Engineer: The target is a bacterial PIN domain-containing protein: MNLLLDTHALIWAANEPEKLPSAVRSAIEDPDNHIWISAVSAIEVAIKFRIGKLEGADELAKRFETVIAGFGFDQLPISVAHASLAGLLPFDHRDPFDRILIAQSQIEQYALVSNEKLFDQLGVIRFW

The starting nanobody is: EVQLVESGGGLVQAGESLRLSCAASGSVFSLGLAGWYRQPPGKQREGVAAIDPDGSTLYAESVKGRFAISKANAKNTVYLQMNSLRPEDTAVYYCKVLFRTVGYWGQGTQVTVSS

In silico complex, binder last:
């Protein structure tokens, strides 16, 4: 199964895996699953680190590519198609990071790992 | 226009099995990522199982080993085989299927498991 982590799921997986539900942690650790990390999570983590809002995940912020590679996670770049769809989503929430993740989940057909239940109203399959 | 019709729900005894079906009608598209959700009485909807276009599966911990999701691409149908049912599995079950980038929900089918 291809799984796209939202940024909070990534931060917990890398730094505080005990905060993940057991089913989510098991799915992330299952070698039959491919774990995808969006480039949008890289910028969100970097911003949170720079403004002092990233508790205890300094290595993820400083060495993002190396850390996710160490977990066996794959990089997912943002395409023009991802960005265009994100801007057009009929979704009242204005968070561009969430909109990009939703668009990537839809286009790539990846299950979205997120605890945000509002995403169930959108064209994604959410796992939590 | 795509419509999803769930079927196969009903009242059963603990330990019995049910098979749910979710058939797509209307426009003919390849099945994308699909899943089953359930809403227990008085609780929020929760994910149960998912299947991708390649047939890879994912399960909630509470159903792993008891439930099996599958699909028939030629019929645009997704299935949920539910074995060893427990009273805690009582819920309205919904399928959700992605065609291209659009998600479609079924209307729901009631599953009731009595002790």
């Amino acid at each position: 199964m291809n799984l796209l982590l939202d940024t909070h799921a990534l931060i917990w997986a890398a730094n505080e895996p005990e905060k993940l539900p057991s089913a989510v942690r098991s799915a992330i650790e299952d070698p039959d699953n491919h774990i995808w990390i969006s480039a949008v999570s890289a910028i969100e983590v970097a911003i949170k680190f720079r403004i002092g809002k990233l508790e205890g995940a300094d290595e993820l912020a400083k060495r993002f590519e190396t850390v996710i590679a160490g977990f066996g996670f794959d990089q997912l770049p943002i395409s023009v198609a991802h960005a265009s769809l994100a801007g057009l989503l009929p979704f009242d929430h204005r968070d561009p990071f969430d909109r990009i993740l939703i668009a990537q989940s839809q286009i790539e057909q990846y299950a979205l790992v997120s605890n945000e239940k509002l995403f169930d109203q959108l064209g994604v399959i959410r796992f939590w | 226009e795509v419509q999803l019709v769930e079927s196969g729900g009903g009242l059963v005894q603990a330990g019995e099995s049910l098979r749910l079906s979710c058939a797509a009608s209307g426009s003919v598209f390849s099945l994308g990522l699909a899943g089953w959700y359930r809403q227990p009485p008085g609780k929020q909807r929760e994910g149960v199982a998912a299947i991708d276009p390649d047939g890879s599966t994912l399960y909630a911990e509470s159903v792993k080993g008891r439930f099996a999701i599958s699909k028939a691409n030629a019929k645009n149908t997704v299935y949920l085989q539910m074995n060893s049912l427990r009273p805690e599995d009582t819920a309205v079950y919904y399928c959700k299927v992605l065609f291209r980038t659009v998600g479609y929900w079924g209307q729901g089918t009631q599953v009731t498991v009595s002790s």

Analyst: All structures and binding changes here are computed predictions, not laboratory measurements.

Engineer: Numbering each chain sequentially, the binder's Asp52 in CDR2 rests against target Met1. What does D52L do?

Analyst: Predicted affinity falls sharply, and no reliable binding pose emerges. Leucine is similar in shape but nonpolar, so aspartate's charge or polarity probably matters. The starting design remains the template, the design on which edits are made.

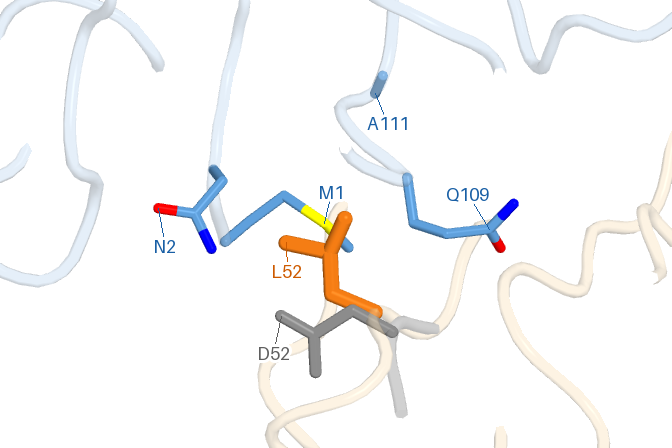
D52L overlaid on the earlier pose near target Met1 and Asn2, with the old side chain gray, the new one orange and target residues blue. The close-ups each come from a single predicted structure, whose polar contacts are dashed; the text follows the consensus of the predictions, so the two can differ.

Engineer: What about I51A+D52E? In CDR2, Ile51 only grazes target Met1, while Asp52 lies against it.

Analyst: Computed binding goes far down, again without a dependable pose. Alanine may hollow out the nanobody's core, or glutamate may be too long, but the effects can't be separated.

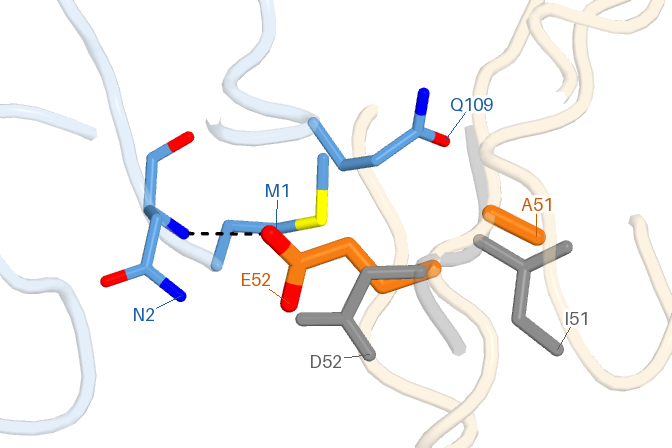
I51A+D52E near target Met1, Asn2 and Gln109.

Engineer: L31T+F99V changes Leu31 in CDR1 and Phe99 in CDR3, neither in steady contact with the target. Does it matter?

Analyst: Predicted affinity rises, and this becomes the template. Thr31 just brushes target Gln109, Val99 has no steady partner, and binder Trp105 loses its hydrogen bond to the backbone of target Asp120. These contacts don't explain the gain.

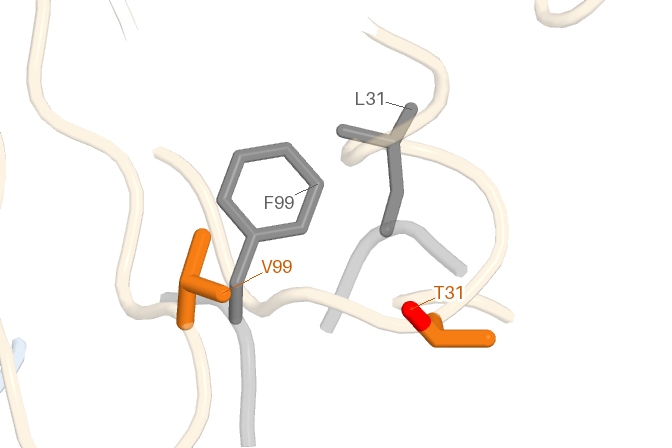
L31T+F99V, with no target residue near enough to draw.

Engineer: And S56Q+K96R? Ser56 in CDR2 touches target Met1. Lys96 in CDR3 lies against target Ile125 and hydrogen-bonds to the backbone of Asp120, Leu122 and Val124.

Analyst: The pair is predicted to weaken binding greatly. Gln56 still meets Met1, and Arg96 keeps Ile125 and Asp120 but loses the bonds to Leu122 and Val124. Lysine's compact ammonium tip may fit among those backbone carbonyls better than arginine's broad, flat group, though Gln56 could contribute.

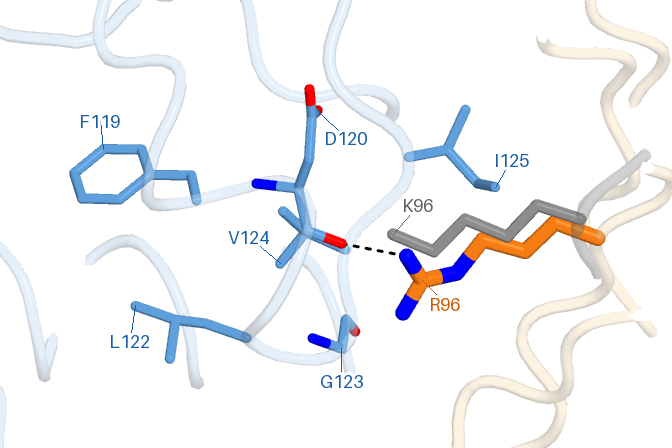
K96R beside target Asp120, Leu122, Val124 and Ile125.

Engineer: Binder Thr31 brushes target Gln109, and Leu58 in CDR2 nestles against target Met1, Leu3 and Phe127. How does T31Y+L58M fare?

Analyst: Predicted affinity falls steeply. Both new residues keep the same partners, so the contacts offer no explanation. Flexible methionine might fill the hydrophobic patch less snugly, or tyrosine might disturb CDR1.

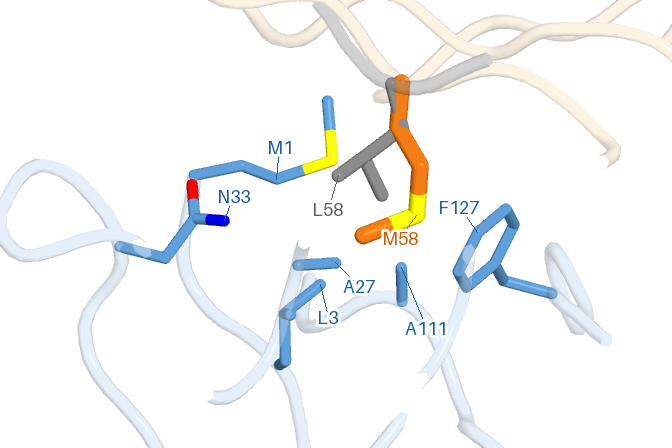
L58M with target Met1, Leu3 and Phe127.

Engineer: L58Y+T101Y changes that leucine along with CDR3's Thr101, which touches target Leu85 and Gln106 and makes a backbone hydrogen bond to the latter. What happens?

Analyst: Computed binding goes down heavily, and the nanobody can't be placed with confidence. Either aromatic ring could be too bulky for its site.

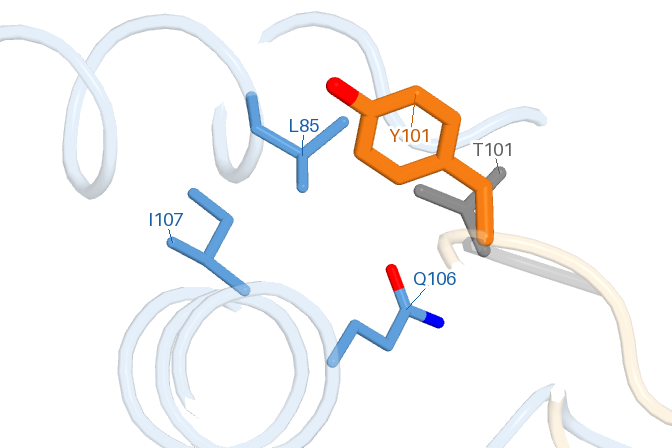
T101Y overlaid on the earlier pose near target Leu85, Gln106 and Ile107.

Engineer: What about L33V+R100I? Leu33 in CDR1 contacts target Met1, Ala111 and Ile125, with a backbone hydrogen bond to Gln109. Arg100 in CDR3 skims target Gln106 and Gln109.

Analyst: Predicted affinity falls by a wide margin, with no trustworthy pose. Valine may be too short to reach leucine's hydrophobic partners, although the isoleucine could also be responsible.

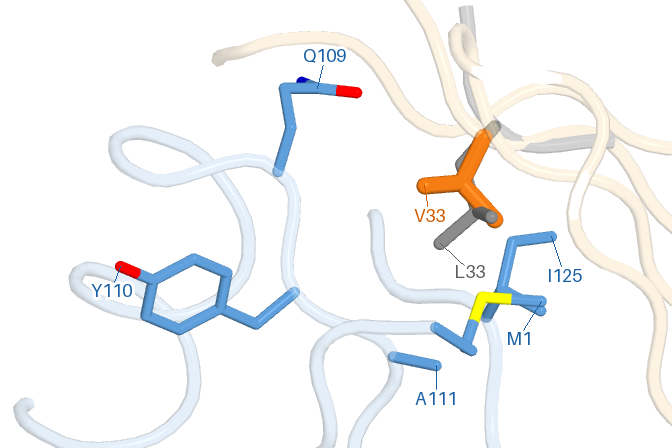
L33V near target Met1, Gln109, Ala111 and Ile125.

Engineer: L58V+K96I alters the binder leucine on target Met1, Leu3 and Phe127, and the lysine bonded to the target backbone. What is predicted?

Analyst: Computed binding goes down sharply. Val58 loses Leu3, while Ile96 touches target Ile125 but has no side-chain donor for the backbone bonds. Binder framework residue Tyr37 gains hydrogen bonds to target Asp120 and the Val124 backbone, apparently too little to compensate.

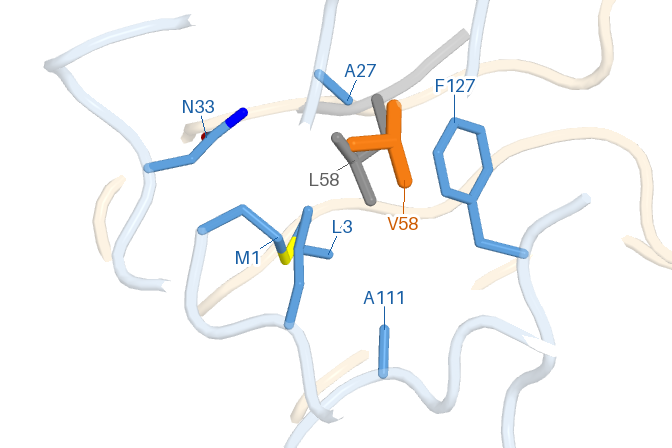
L58V with target Met1, Leu3 and Phe127.

Engineer: Ala50 in CDR2 scarcely reaches target Met1 and Ile125. What does A50V do?

Analyst: It is predicted to strengthen binding greatly, and it joins the template. Val50 now sits against both residues, so its extra methyl groups probably fill a hydrophobic gap. That seems to outweigh losing the packing of binder Leu33 with target Met1 and binder Glu61 with target Ala23.

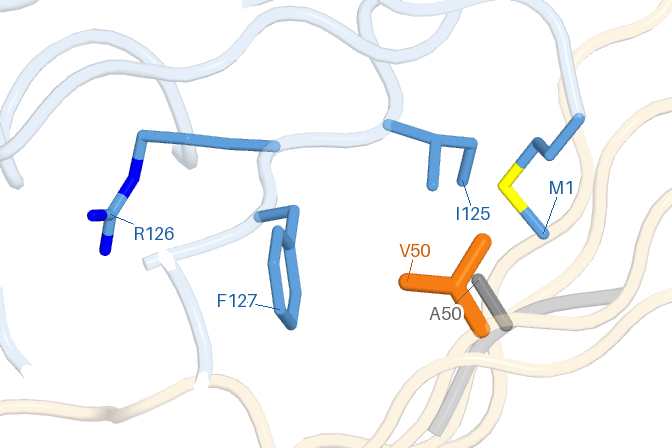
A50V beside target Met1, Ile125 and Phe127.

Engineer: And T57Y+L98E? Thr57 in CDR2 grazes target Met1, and Leu98 in CDR3 leans on target Gln106 and Gln109.

Analyst: Predicted affinity falls. Tyr57 still only grazes Met1. Glu98 touches target Gln106 and Gly123 and hydrogen-bonds to Gln109, while binder Arg100 loses its backbone bond to that glutamine. The new bond may not repay the cost of partly burying a charge, though the tyrosine's share is unknown.

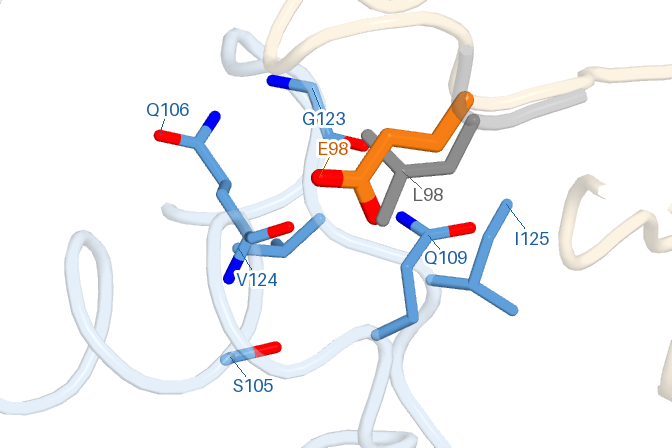
L98E among target Gln106, Gln109 and Gly123.

Engineer: Binder Val50 sits against target Met1 and Ile125, and binder Arg100 has that backbone bond to Gln109. What comes of V50A+R100L?

Analyst: Computed binding goes far down. Ala50 hardly reaches its partners, and Leu100 only skims target Gln106 and Gln109, without the bond. Given the effect of A50V alone, reopening the gap probably explains much of this.

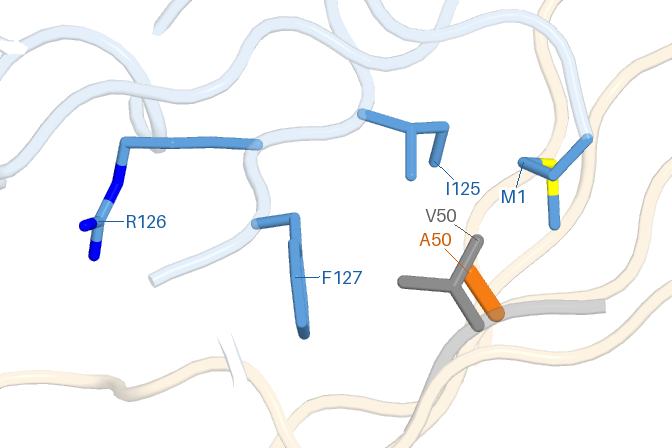
V50A beside target Met1, Ile125 and Phe127.

Engineer: K96A+V97I replaces the lysine bonded to target Asp120, Leu122 and Val124, plus its CDR3 neighbor, which brushes target Ile125. How does it do?

Analyst: The variant is predicted to weaken binding. The lysine's bonds vanish, and both new residues merely graze Ile125. Binder Trp105 picks up packing and a hydrogen bond to the Asp120 backbone, which may cushion the loss.

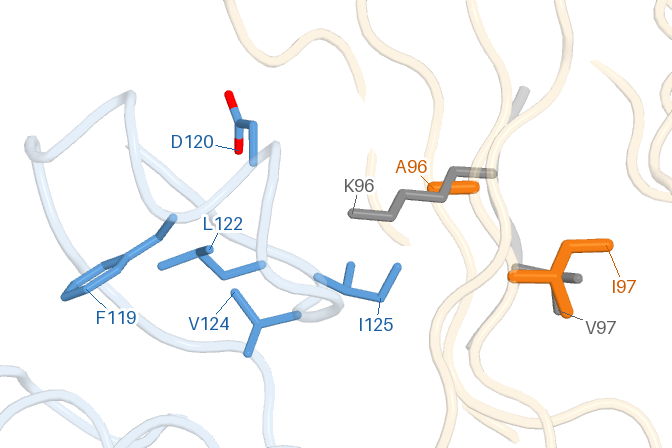
K96A+V97I near target Asp120, Leu122, Val124 and Ile125.

Engineer: In this template, binder Leu33 contacts target Gln109, Tyr110, Ala111 and Ile125. What about L33Q?

Analyst: Predicted affinity falls a long way. Gln33 keeps Gln109 and Ile125 but loses Tyr110 and Ala111, and binder Leu98 and Arg100 lose their hold on Gln109. A polar amide seems poorly suited to this largely hydrophobic spot.

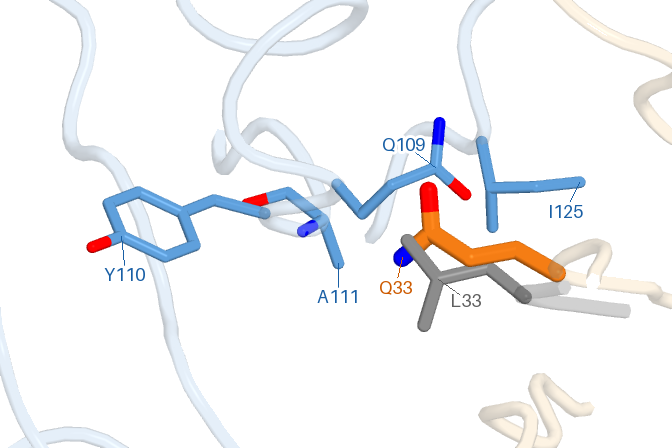
L33Q with target Gln109, Tyr110, Ala111 and Ile125.

Engineer: What does D52E+Y59R do? In CDR2, Asp52 rests on target Met1, and Tyr59 lightly touches target Ala23 and Phe127.

Analyst: Computed binding goes down steeply, even though Glu52 keeps the packing and adds hydrogen bonds to the backbone of target Met1 and Asn2. Arg59 retains the light contacts. None of this explains the drop, but both Glu52 variants fare poorly, hinting that its extra length is unwelcome.

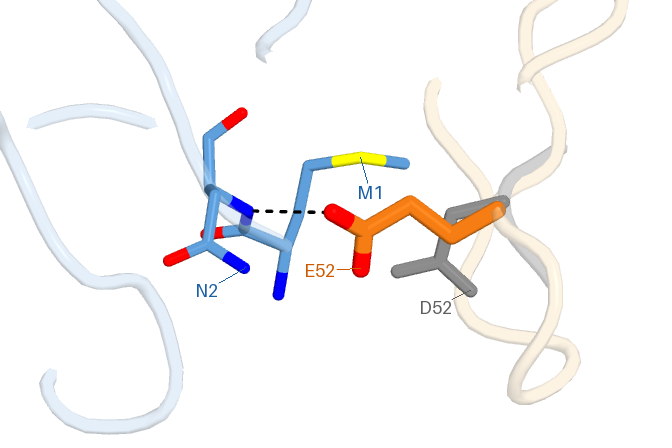
D52E beside target Met1 and Asn2.

Engineer: And R100N+V102Q in CDR3? Arg100 makes its backbone bond to target Gln109, while Val102 has no steady target partner.

Analyst: Computed binding goes up, and both edits enter the template. Asn100 only brushes Gln109, and Gln102 makes no lasting contact. Binder Thr31 now forms a backbone bond to Gln109, and binder Thr101 shifts from target Leu85 and Gln106 to Ile107. The benefit may come indirectly from the loops resettling, and neither edit can be credited alone.

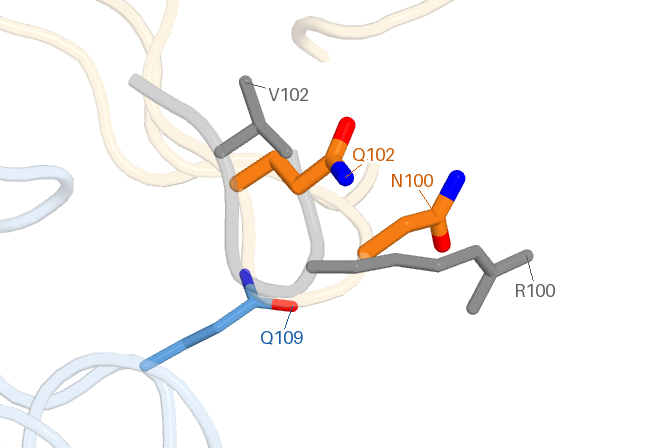
R100N+V102Q near target Gln109.

Engineer: Gly32 in CDR1 skims target Gln109, and binder Lys96 still bonds to the target backbone. How does G32N+K96W fare?

Analyst: It is predicted to weaken binding severely. Trp96 lies against target Ile125 without the lysine's bonds, a likely cost. Asn32 still skims Gln109, but the backbone bond to it passes from binder Thr31 to Leu33, so a shift in CDR1 may also matter.

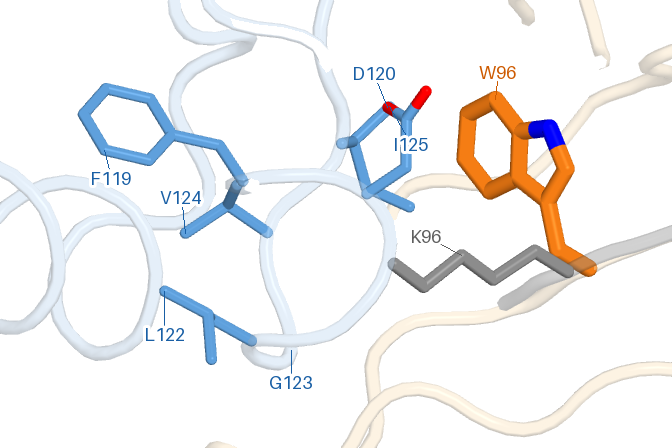
K96W beside target Asp120, Leu122, Val124 and Ile125.

Engineer: Binder Gln102 has no steady contact with the target. What happens with Q102P?

Analyst: Predicted affinity falls sharply. Pro102 has no steady contact either, yet binder Thr31, Lys96 and Thr101 lose their links to target Gln109, Leu122 and Ile107, respectively. Binder Leu33 and Glu61 gain contacts with target Tyr110 and Ser22. Proline restricts the backbone and lacks an amide hydrogen, so it probably distorts CDR3.

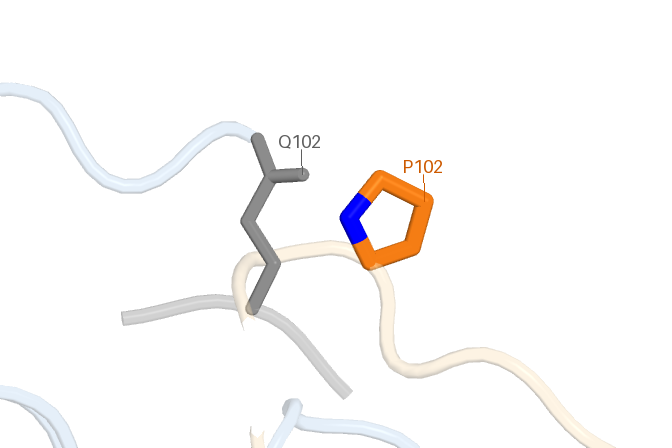
Q102P with the old binder overlaid on the new pose and no target residue near enough to draw.

Engineer: Which design comes out best overall?

Analyst: The one carrying L31T+A50V+F99V+R100N+V102Q. Its predicted affinity is far above the start's, and its interface is confidently modelled: EVQLVESGGGLVQAGESLRLSCAASGSVFSTGLAGWYRQPPGKQREGVAVIDPDGSTLYAESVKGRFAISKANAKNTVYLQMNSLRPEDTAVYYCKVLVNTQGYWGQGTQVTVSS

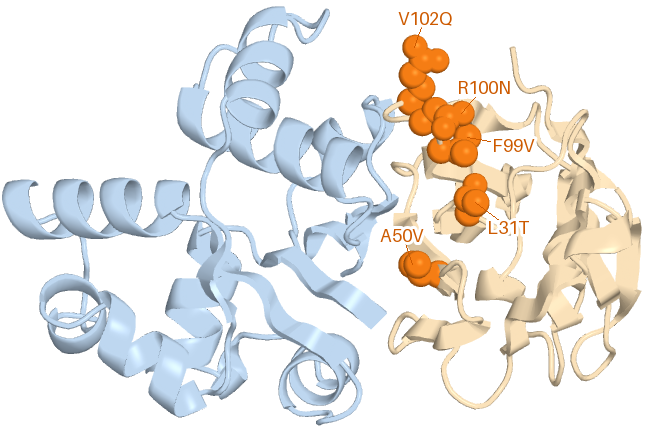
The whole final complex, with the target pale blue, the binder pale orange and side chains that differ from the start as orange spheres.

Engineer: So what does this target want from a binder?

Analyst: The predictions favor closely fitting aliphatic side chains over target Met1, Leu3, Ala111, Ile125 and Phe127, supplied by binder Leu33, Val50 and Leu58. Single edits support valine over alanine at 50 and leucine over glutamine at 33. Beside that patch, they favor the short, polar Asp52.

They also favor binder Lys96, donating hydrogen bonds to the backbone of target Asp120, Leu122 and Val124. Every variant replacing it or Leu58 lowers computed binding, although each carries another edit too. Binder Thr31, Leu98 and Thr101 engage target Gln106, Ile107 and Gln109, while framework residues Tyr37, Gln44 and Glu61 add contacts whose importance is untested. Away from the main contacts, smaller residues at 31 and 99 and neutral polar ones at 100 and 102 are favored as pairs.

The predictions argue against a polar amide at 33, leucine at 52 and proline at 102, and less firmly against glutamate at 52 or 98. Added hydrogen bonds alone don't ensure higher predicted affinity, and the clearest gain comes from slightly enlarging a hydrophobic side chain that falls just short of the target.